# A nanobody interface on the UPF0235 protein MSMEG_3845

A glutamate near the N-terminus of MSMEG_3845, a UPF0235 protein from Mycolicibacterium smegmatis, is the most distinctive residue of this site, meeting side chains from two loops of a 125-residue nanobody. All structures and effects on binding described here come from computer prediction, not from experiment.

Target sequence: MSETVVVRVKPGSRKGPLVETADDGTLTIYVQERAVDGKANAAVTKLLAAHLGVPPSRVELASGATARLKRFRIS

Starting nanobody: DVQLVESGGGSVQAGGSLRLSCAASGKTVSRYGLGWFRQAPGKEREGVAAGSRSGSKTYYADSVKGRFTVSLDNAENTVYLQMNSLKPEDTALYYCAAIHGLGGGSLDPEDYSYWGQGTQVTVSS

Modelled complex:
């Protein structure tokens, strides 16, 4: 029973680390790491896991590695 | 965690109208966007309509634009699909689905986590 979460990612942002939930439920995650060598994706994974209250090992980037919107699978 | 129950399907002659409802429930249901999808026999499931809870953003498949209207009742966590000027090619099993993280929804079924069991719409010539 896995869940998909769609997240807007803002790498290289001084606002990070921050998880922002809009009134309509849209999730935006800000990280200071730049989108190089997977560092931003790893930081986003940690923040999303903390936001969802699950261990990071249950959170996997499923698609959108280079896109503004990323799909994560939560196992 | 989120349960979705569609209703309002049925048989109608071409040119007719139907209104589908999807009641969403669950402890965290307010976190989810809601969208409508359909699947005809032998075809892939396709996005039909999605929209934000405010109604300020709506998305429609080109094949239904101008004929279908999506709306949301936030107090009841119910999304509706008003289907006018129905055509035989609209015949399909219609699904409601819930998406986490993108409040305006999407027409891509891979974005959605929870699905209803579907309601059949049949349009006869």

Numbering runs sequentially along each chain and follows no antibody scheme. The glutamate, target E3, lies in a strand with T4, V5 and V6. The site also includes target T26 and L27, the loop just before them, and R71 on another strand. The binder engages it mainly through CDR3, with help from Y32 in CDR1. Each step mutates the working design, the best binder so far, and is compared with it.

## CDR3 and CDR1 along the target's strands

Step 1 combines G101P and S113R. Binder G101 forms a backbone-to-backbone hydrogen bond with target L27, while S113 rests against target E3 and hydrogen-bonds to the backbone of T4. Predicted binding falls sharply, and the variant cannot be placed on the target with confidence. Proline lacks an amide hydrogen and restricts the backbone, and arginine is much bulkier than serine, so either could be responsible.

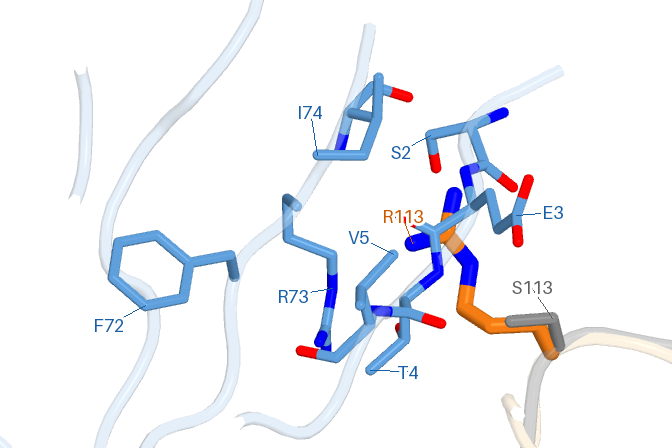
S113R overlaid on the earlier pose near target E3, T4 and V5, with the old side chain gray, the new one orange and target residues blue. Only one of the repeated predictions is pictured each time, with dashes for its possible hydrogen bonds; the description keeps to bonds found in a majority of the models.

Step 2 pairs G101V, at the backbone link to target L27, with Y114L, whose tyrosine only grazes target E3. The pair is expected to weaken the complex greatly. No reliable pose emerges. A branched valine may crowd the close approach of the two backbones, although the loss of the aromatic ring could also contribute.

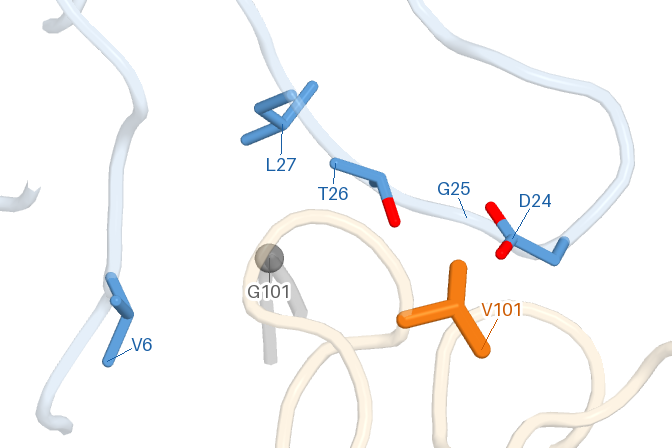
G101V overlaid on the earlier pose near target V6, G25, T26 and L27.

Step 3 makes D111R, replacing an aspartate that lies against target V6 and forms a salt bridge with target R71. With this mutation in place, the binder is predicted to perform far below the working design. Its position on the target becomes uncertain, probably because a longer, positive side chain now occupies the place of R71's acidic partner.

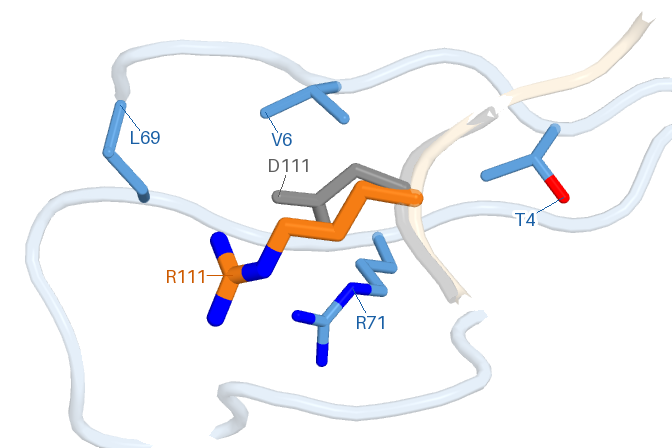
D111R overlaid on the earlier pose near target T4, V6, L69 and R71.

Step 4 joins R31S, in CDR1, to S113K. Binder R31 brushes target G25, and S113 contacts target E3 and T4. Predicted binding goes down, and no dependable pose is found. Lysine might seem a natural partner for E3, but it probably cannot reproduce serine's short hydrogen bond to the T4 backbone. The effect of R31S cannot be separated from this.

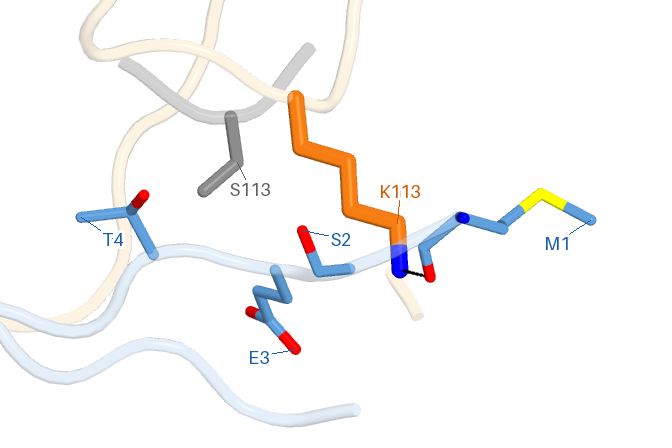
S113K beside target S2, E3 and T4.

Step 5 makes Y32F and G101P, altering the binder residues that hydrogen-bond to target E3 and L27, respectively. A much weaker complex is expected. The binder has no well-defined placement. Phenylalanine lacks tyrosine's hydroxyl and proline cannot donate a backbone hydrogen bond, so two polar links may be failing together.

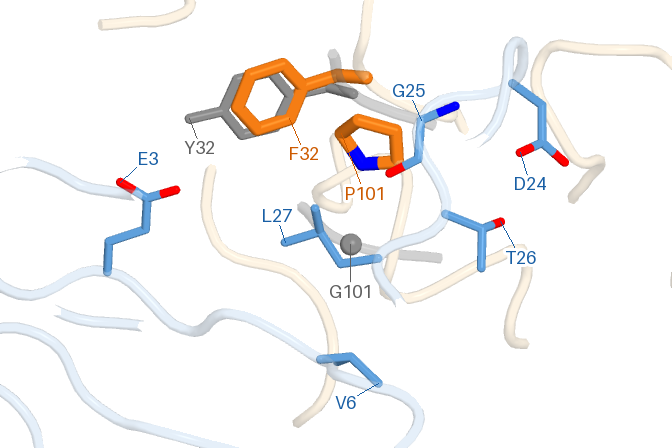
G101P and Y32F overlaid on the earlier pose near target E3, V6, T26 and L27.

Step 6 introduces H100V. The histidine hydrogen-bonds to target E3, sits against V5 and pairs its backbone with that of V6. With valine in its place, the binder underperforms the working design in the prediction. The pose is unresolved. Valine retains a backbone capable of pairing but offers nothing polar to E3, which suggests that the imidazole ring itself matters.

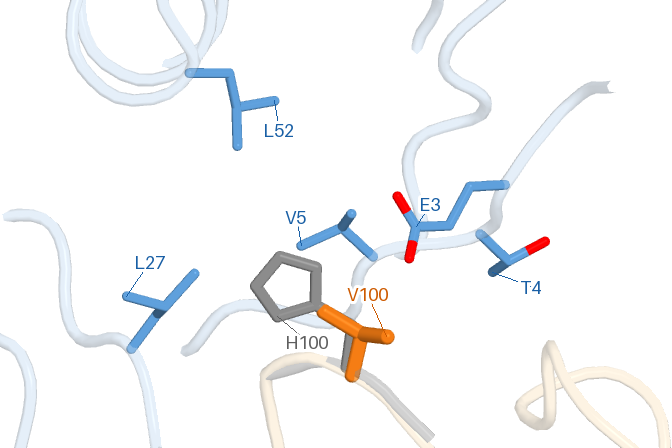
H100V among target E3, T4, V5, L27 and L52.

Step 7 combines Y32F with G101F, again at the binder's hydrogen bonds to target E3 and L27. Computed binding declines, though less steeply than with proline in step 5. The model settles on no trustworthy arrangement. Phenylalanine may disturb the backbone less than proline does, but the remaining loss cannot be divided between the two mutations.

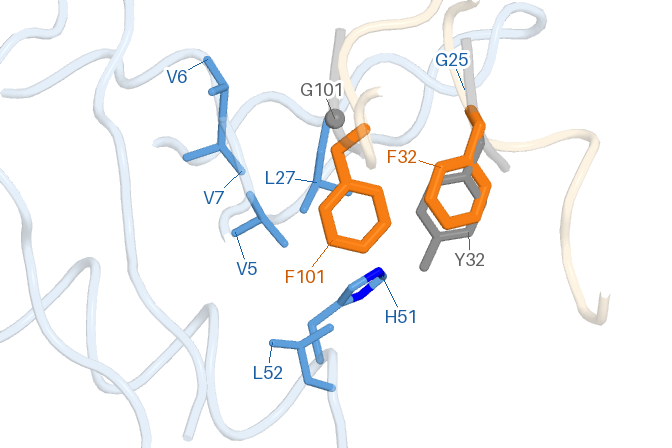
G101F and Y32F, with target V5, V6, L27 and L52 among the residues drawn.

## The middle and base of CDR3

Step 8 makes G104S and D108R. Binder G104 lightly touches target D24 and T26, and D108 forms a salt bridge with target R71. Together the mutations are expected to strengthen the complex, and the variant becomes the working design.

S104 keeps the same light contacts, while R108 brings a positive charge close to target R71. Elsewhere, binder H100 gains packing against target E3, and D111 loses its packing against V6. Trading a salt bridge for like charges would ordinarily be a cost, so the contacts do not readily explain the gain. A small shift of the loop is possible, and neither mutation can be credited alone.

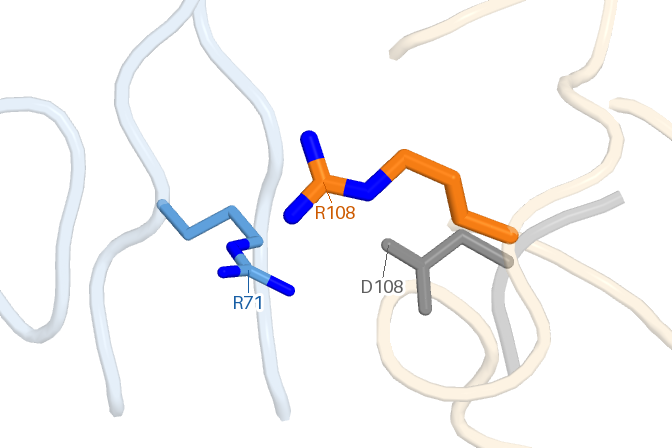
D108R beside target R71.

Step 9 shortens binder I99, which leans on target V6, through I99V. With valine in place, the binder is predicted to outperform the working design, and the mutation is carried forward with G104S and D108R. V99 makes only marginal contact with V6, so additional packing here is not the explanation. Removing one carbon may let the neighbouring residues settle more comfortably along the target strand.

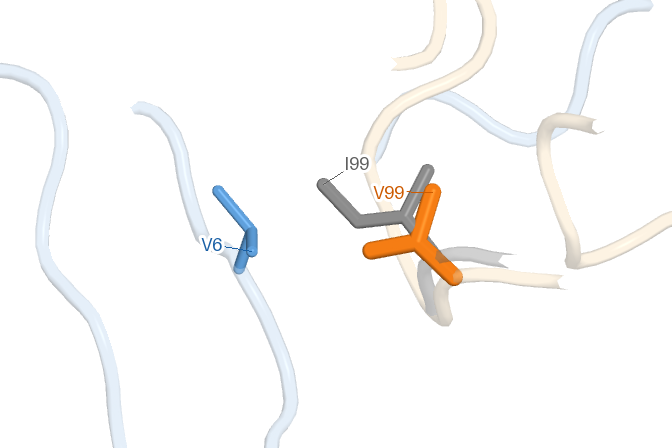
I99V beside target V6.

Step 10 makes G103D, where the binder's backbone hydrogen-bonds to target T26. Predicted binding drops steeply, and the binder can no longer be positioned reliably. Glycine permits tight approaches and backbone angles that other residues disfavor, and either property may be needed here. The nearby target D24 could add charge repulsion.

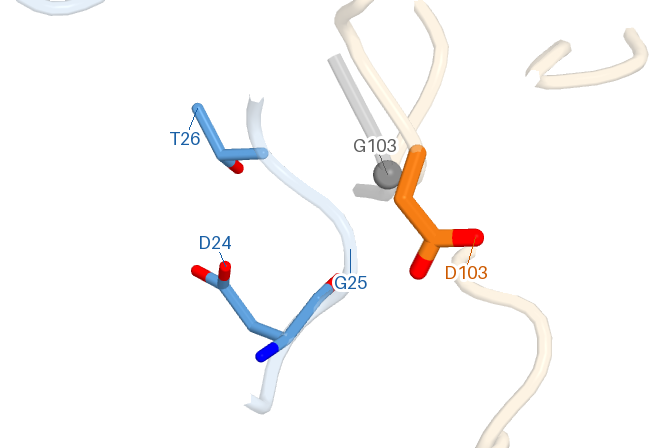
G103D near target D24, G25 and T26.

## The rim of the site and the valine patch

Step 11 couples S30R, in CDR1, with L102I. Binder S30 skims target D23, D24 and G25, while L102 lies against target V6. The complex is expected to be far weaker. R30 stays in faint contact with D24 and G25 without gaining a salt bridge, and I102 still meets V6. Binder R108 loses the packing against target R71 that it has in the working design. These modest changes hardly account for so large a loss, though isoleucine's branching next to the backbone might strain the loop.

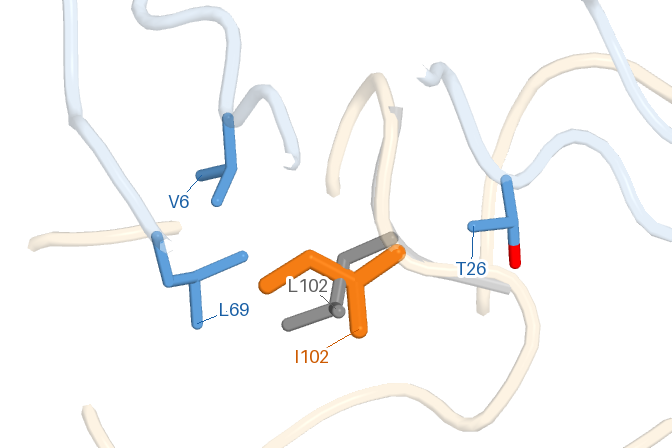
L102I near target V6, T26 and L69.

Step 12 makes Y114T, replacing the tyrosine at the end of CDR3 that just reaches target E3. With threonine there, the binder is predicted to fall far short of the working design. T114 has no persistent target contact. Binder V99 now presses on target V6, but S113 loses its hydrogen bond to the T4 backbone and R108 its packing against R71. The ring therefore seems to support the shape of CDR3, a role that its slight target contact would not reveal.

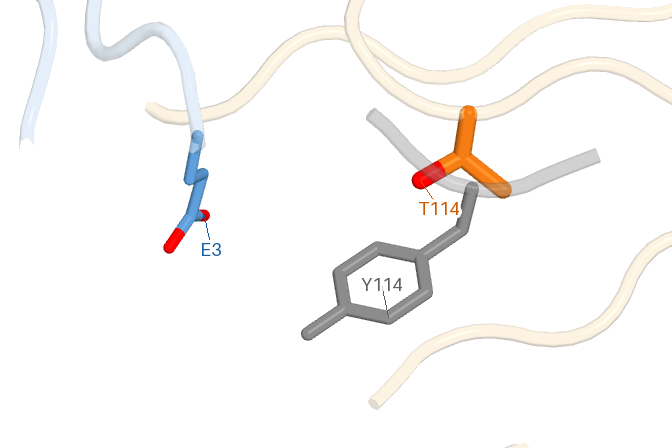
Y114T near target E3.

## The CDR3 backbone at target T26 and L27

Step 13 makes G101Y alone, at the glycine whose backbone pairs with target L27. Computed binding is sharply reduced, and no convincing pose remains. Unlike the earlier substitutions here, this one has no companion mutation, so the loss belongs to position 101. The closely apposed backbones may leave no room for a ring.

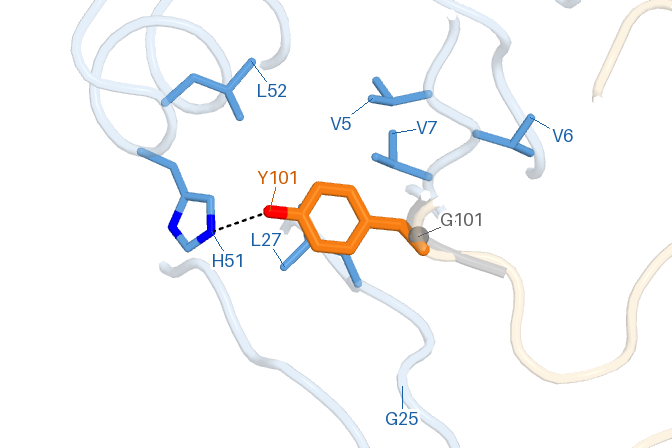
G101Y among target V5, V6, L27, H51 and L52.

Step 14 introduces G103R at the binder's backbone hydrogen bond to target T26. It is expected to weaken the complex severely. The placement is again uncertain. Since aspartate and arginine both fare badly, the likelier cause is the loss of glycine's small size or flexibility, whatever the charge.

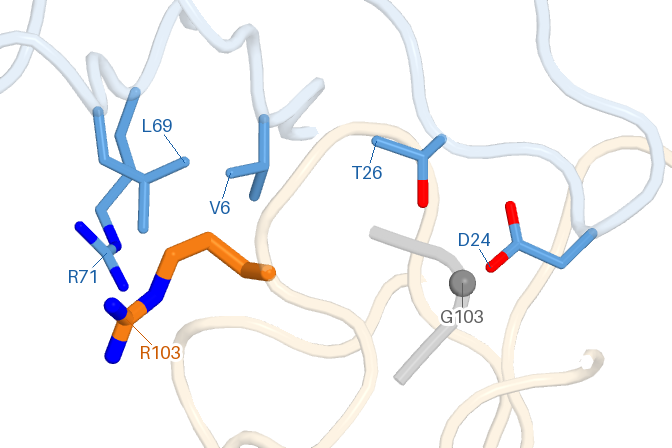
G103R overlaid on the earlier pose near target D24, T26, L69 and R71.

Step 15 combines G101L with R108S. Binder G101 bonds to the backbone of target L27, and R108 lies against target R71 despite their like charges. With both mutations in place, predicted performance is far below that of the working design. No pose is well supported. Serine removes the potential repulsion but also the long side chain that reaches R71, and any effect of that is confounded by the leucine at a sensitive glycine position.

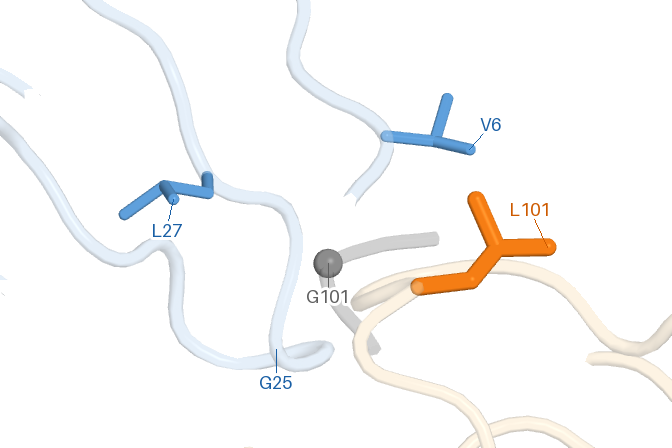
G101L near target V6, G25 and L27.

Step 16 makes G101S and G103Q, changing the glycines that hydrogen-bond to target L27 and T26, respectively. Modelled binding falls a long way, leaving the binder's orientation undetermined. Even small or uncharged polar side chains may be too much for this stretch, although serine's own share of the loss is unknown.

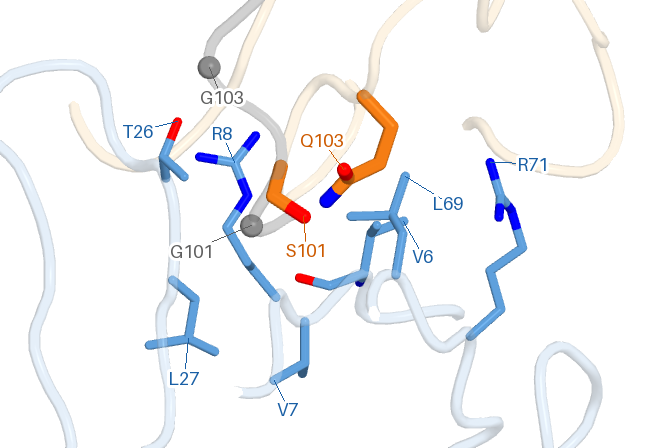
G103Q and G101S overlaid on the earlier pose near target V6, T26, L27 and R71.

Step 17 places asparagine at the backbone contact with target L27 through G101N. A greatly weakened complex is expected, and the model offers no secure pose. Asparagine can adopt some of the backbone angles typical of glycine, so this result hints that space matters at position 101 as well as flexibility.

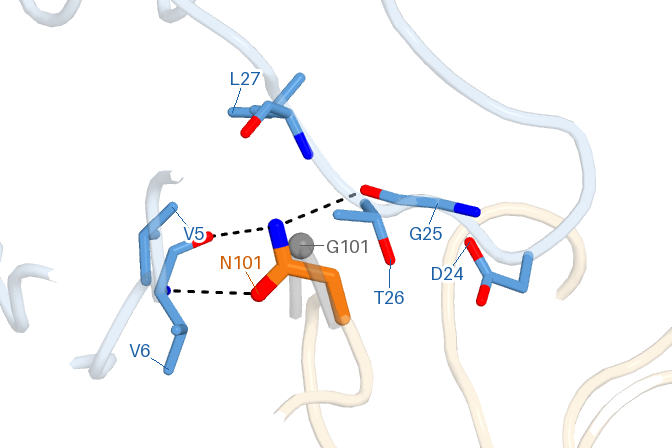
G101N near target V5, V6, G25, T26 and L27.

Step 18 applies Y32F and G101P to the current working design, in which Y32 still hydrogen-bonds to target E3 and G101 to target L27. With the pair in place, the binder is predicted to do far worse. As in step 5, it cannot be placed confidently. The mutations adopted since then apparently do not compensate for disturbing these two links.

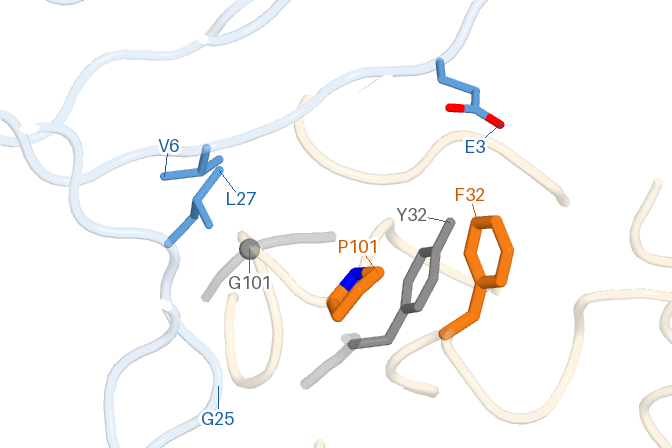
G101P and Y32F near target E3, V6, G25 and L27.

## What the target asks of a binder

The best design overall is that of step 9, carrying I99V, G104S and D108R. It is predicted to bind far better than the starting nanobody, although its modelled interface is only moderately certain and places positive charges close together at binder R108 and target R71, and at binder K57 and target R8.

Final nanobody: DVQLVESGGGSVQAGGSLRLSCAASGKTVSRYGLGWFRQAPGKEREGVAAGSRSGSKTYYADSVKGRFTVSLDNAENTVYLQMNSLKPEDTALYYCAAVHGLGSGSLRPEDYSYWGQGTQVTVSS

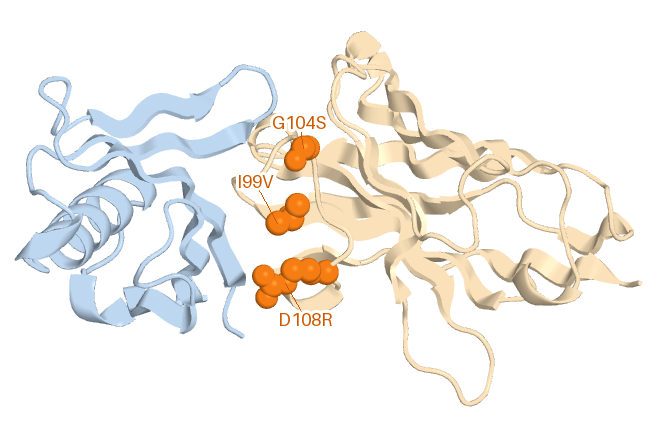
The whole final complex, with the target pale blue, the binder pale orange and the side chains that differ from the start as orange spheres.

The predictions favor a binder that lays the CDR3 backbone directly against the target, with H100 pairing with target V6, G101 with L27 and G103 with T26. Positions 101 and 103 are best left as glycine, since every variant that replaces either loses predicted binding and a reliable pose.

Around target E3, the favored side chains are hydrogen-bonding ones: histidine at binder position 100, tyrosine at 32 and a compact serine at 113, which also reaches the T4 backbone. Only the histidine is tested in isolation. Tyrosine at 114 appears to brace this region. Beside target V6, the predictions prefer valine to isoleucine at binder position 99, while the evidence for keeping leucine at 102 comes from a paired mutation.

Target R71 is best served by an acidic partner at binder position 111. Its salt bridge with position 108 appears dispensable, since arginine there is favored in combination with serine at 104. The predictions argue most clearly against adding side chains at the two glycines, reversing the charge at 111, and replacing H100 or Y114 with small branched residues.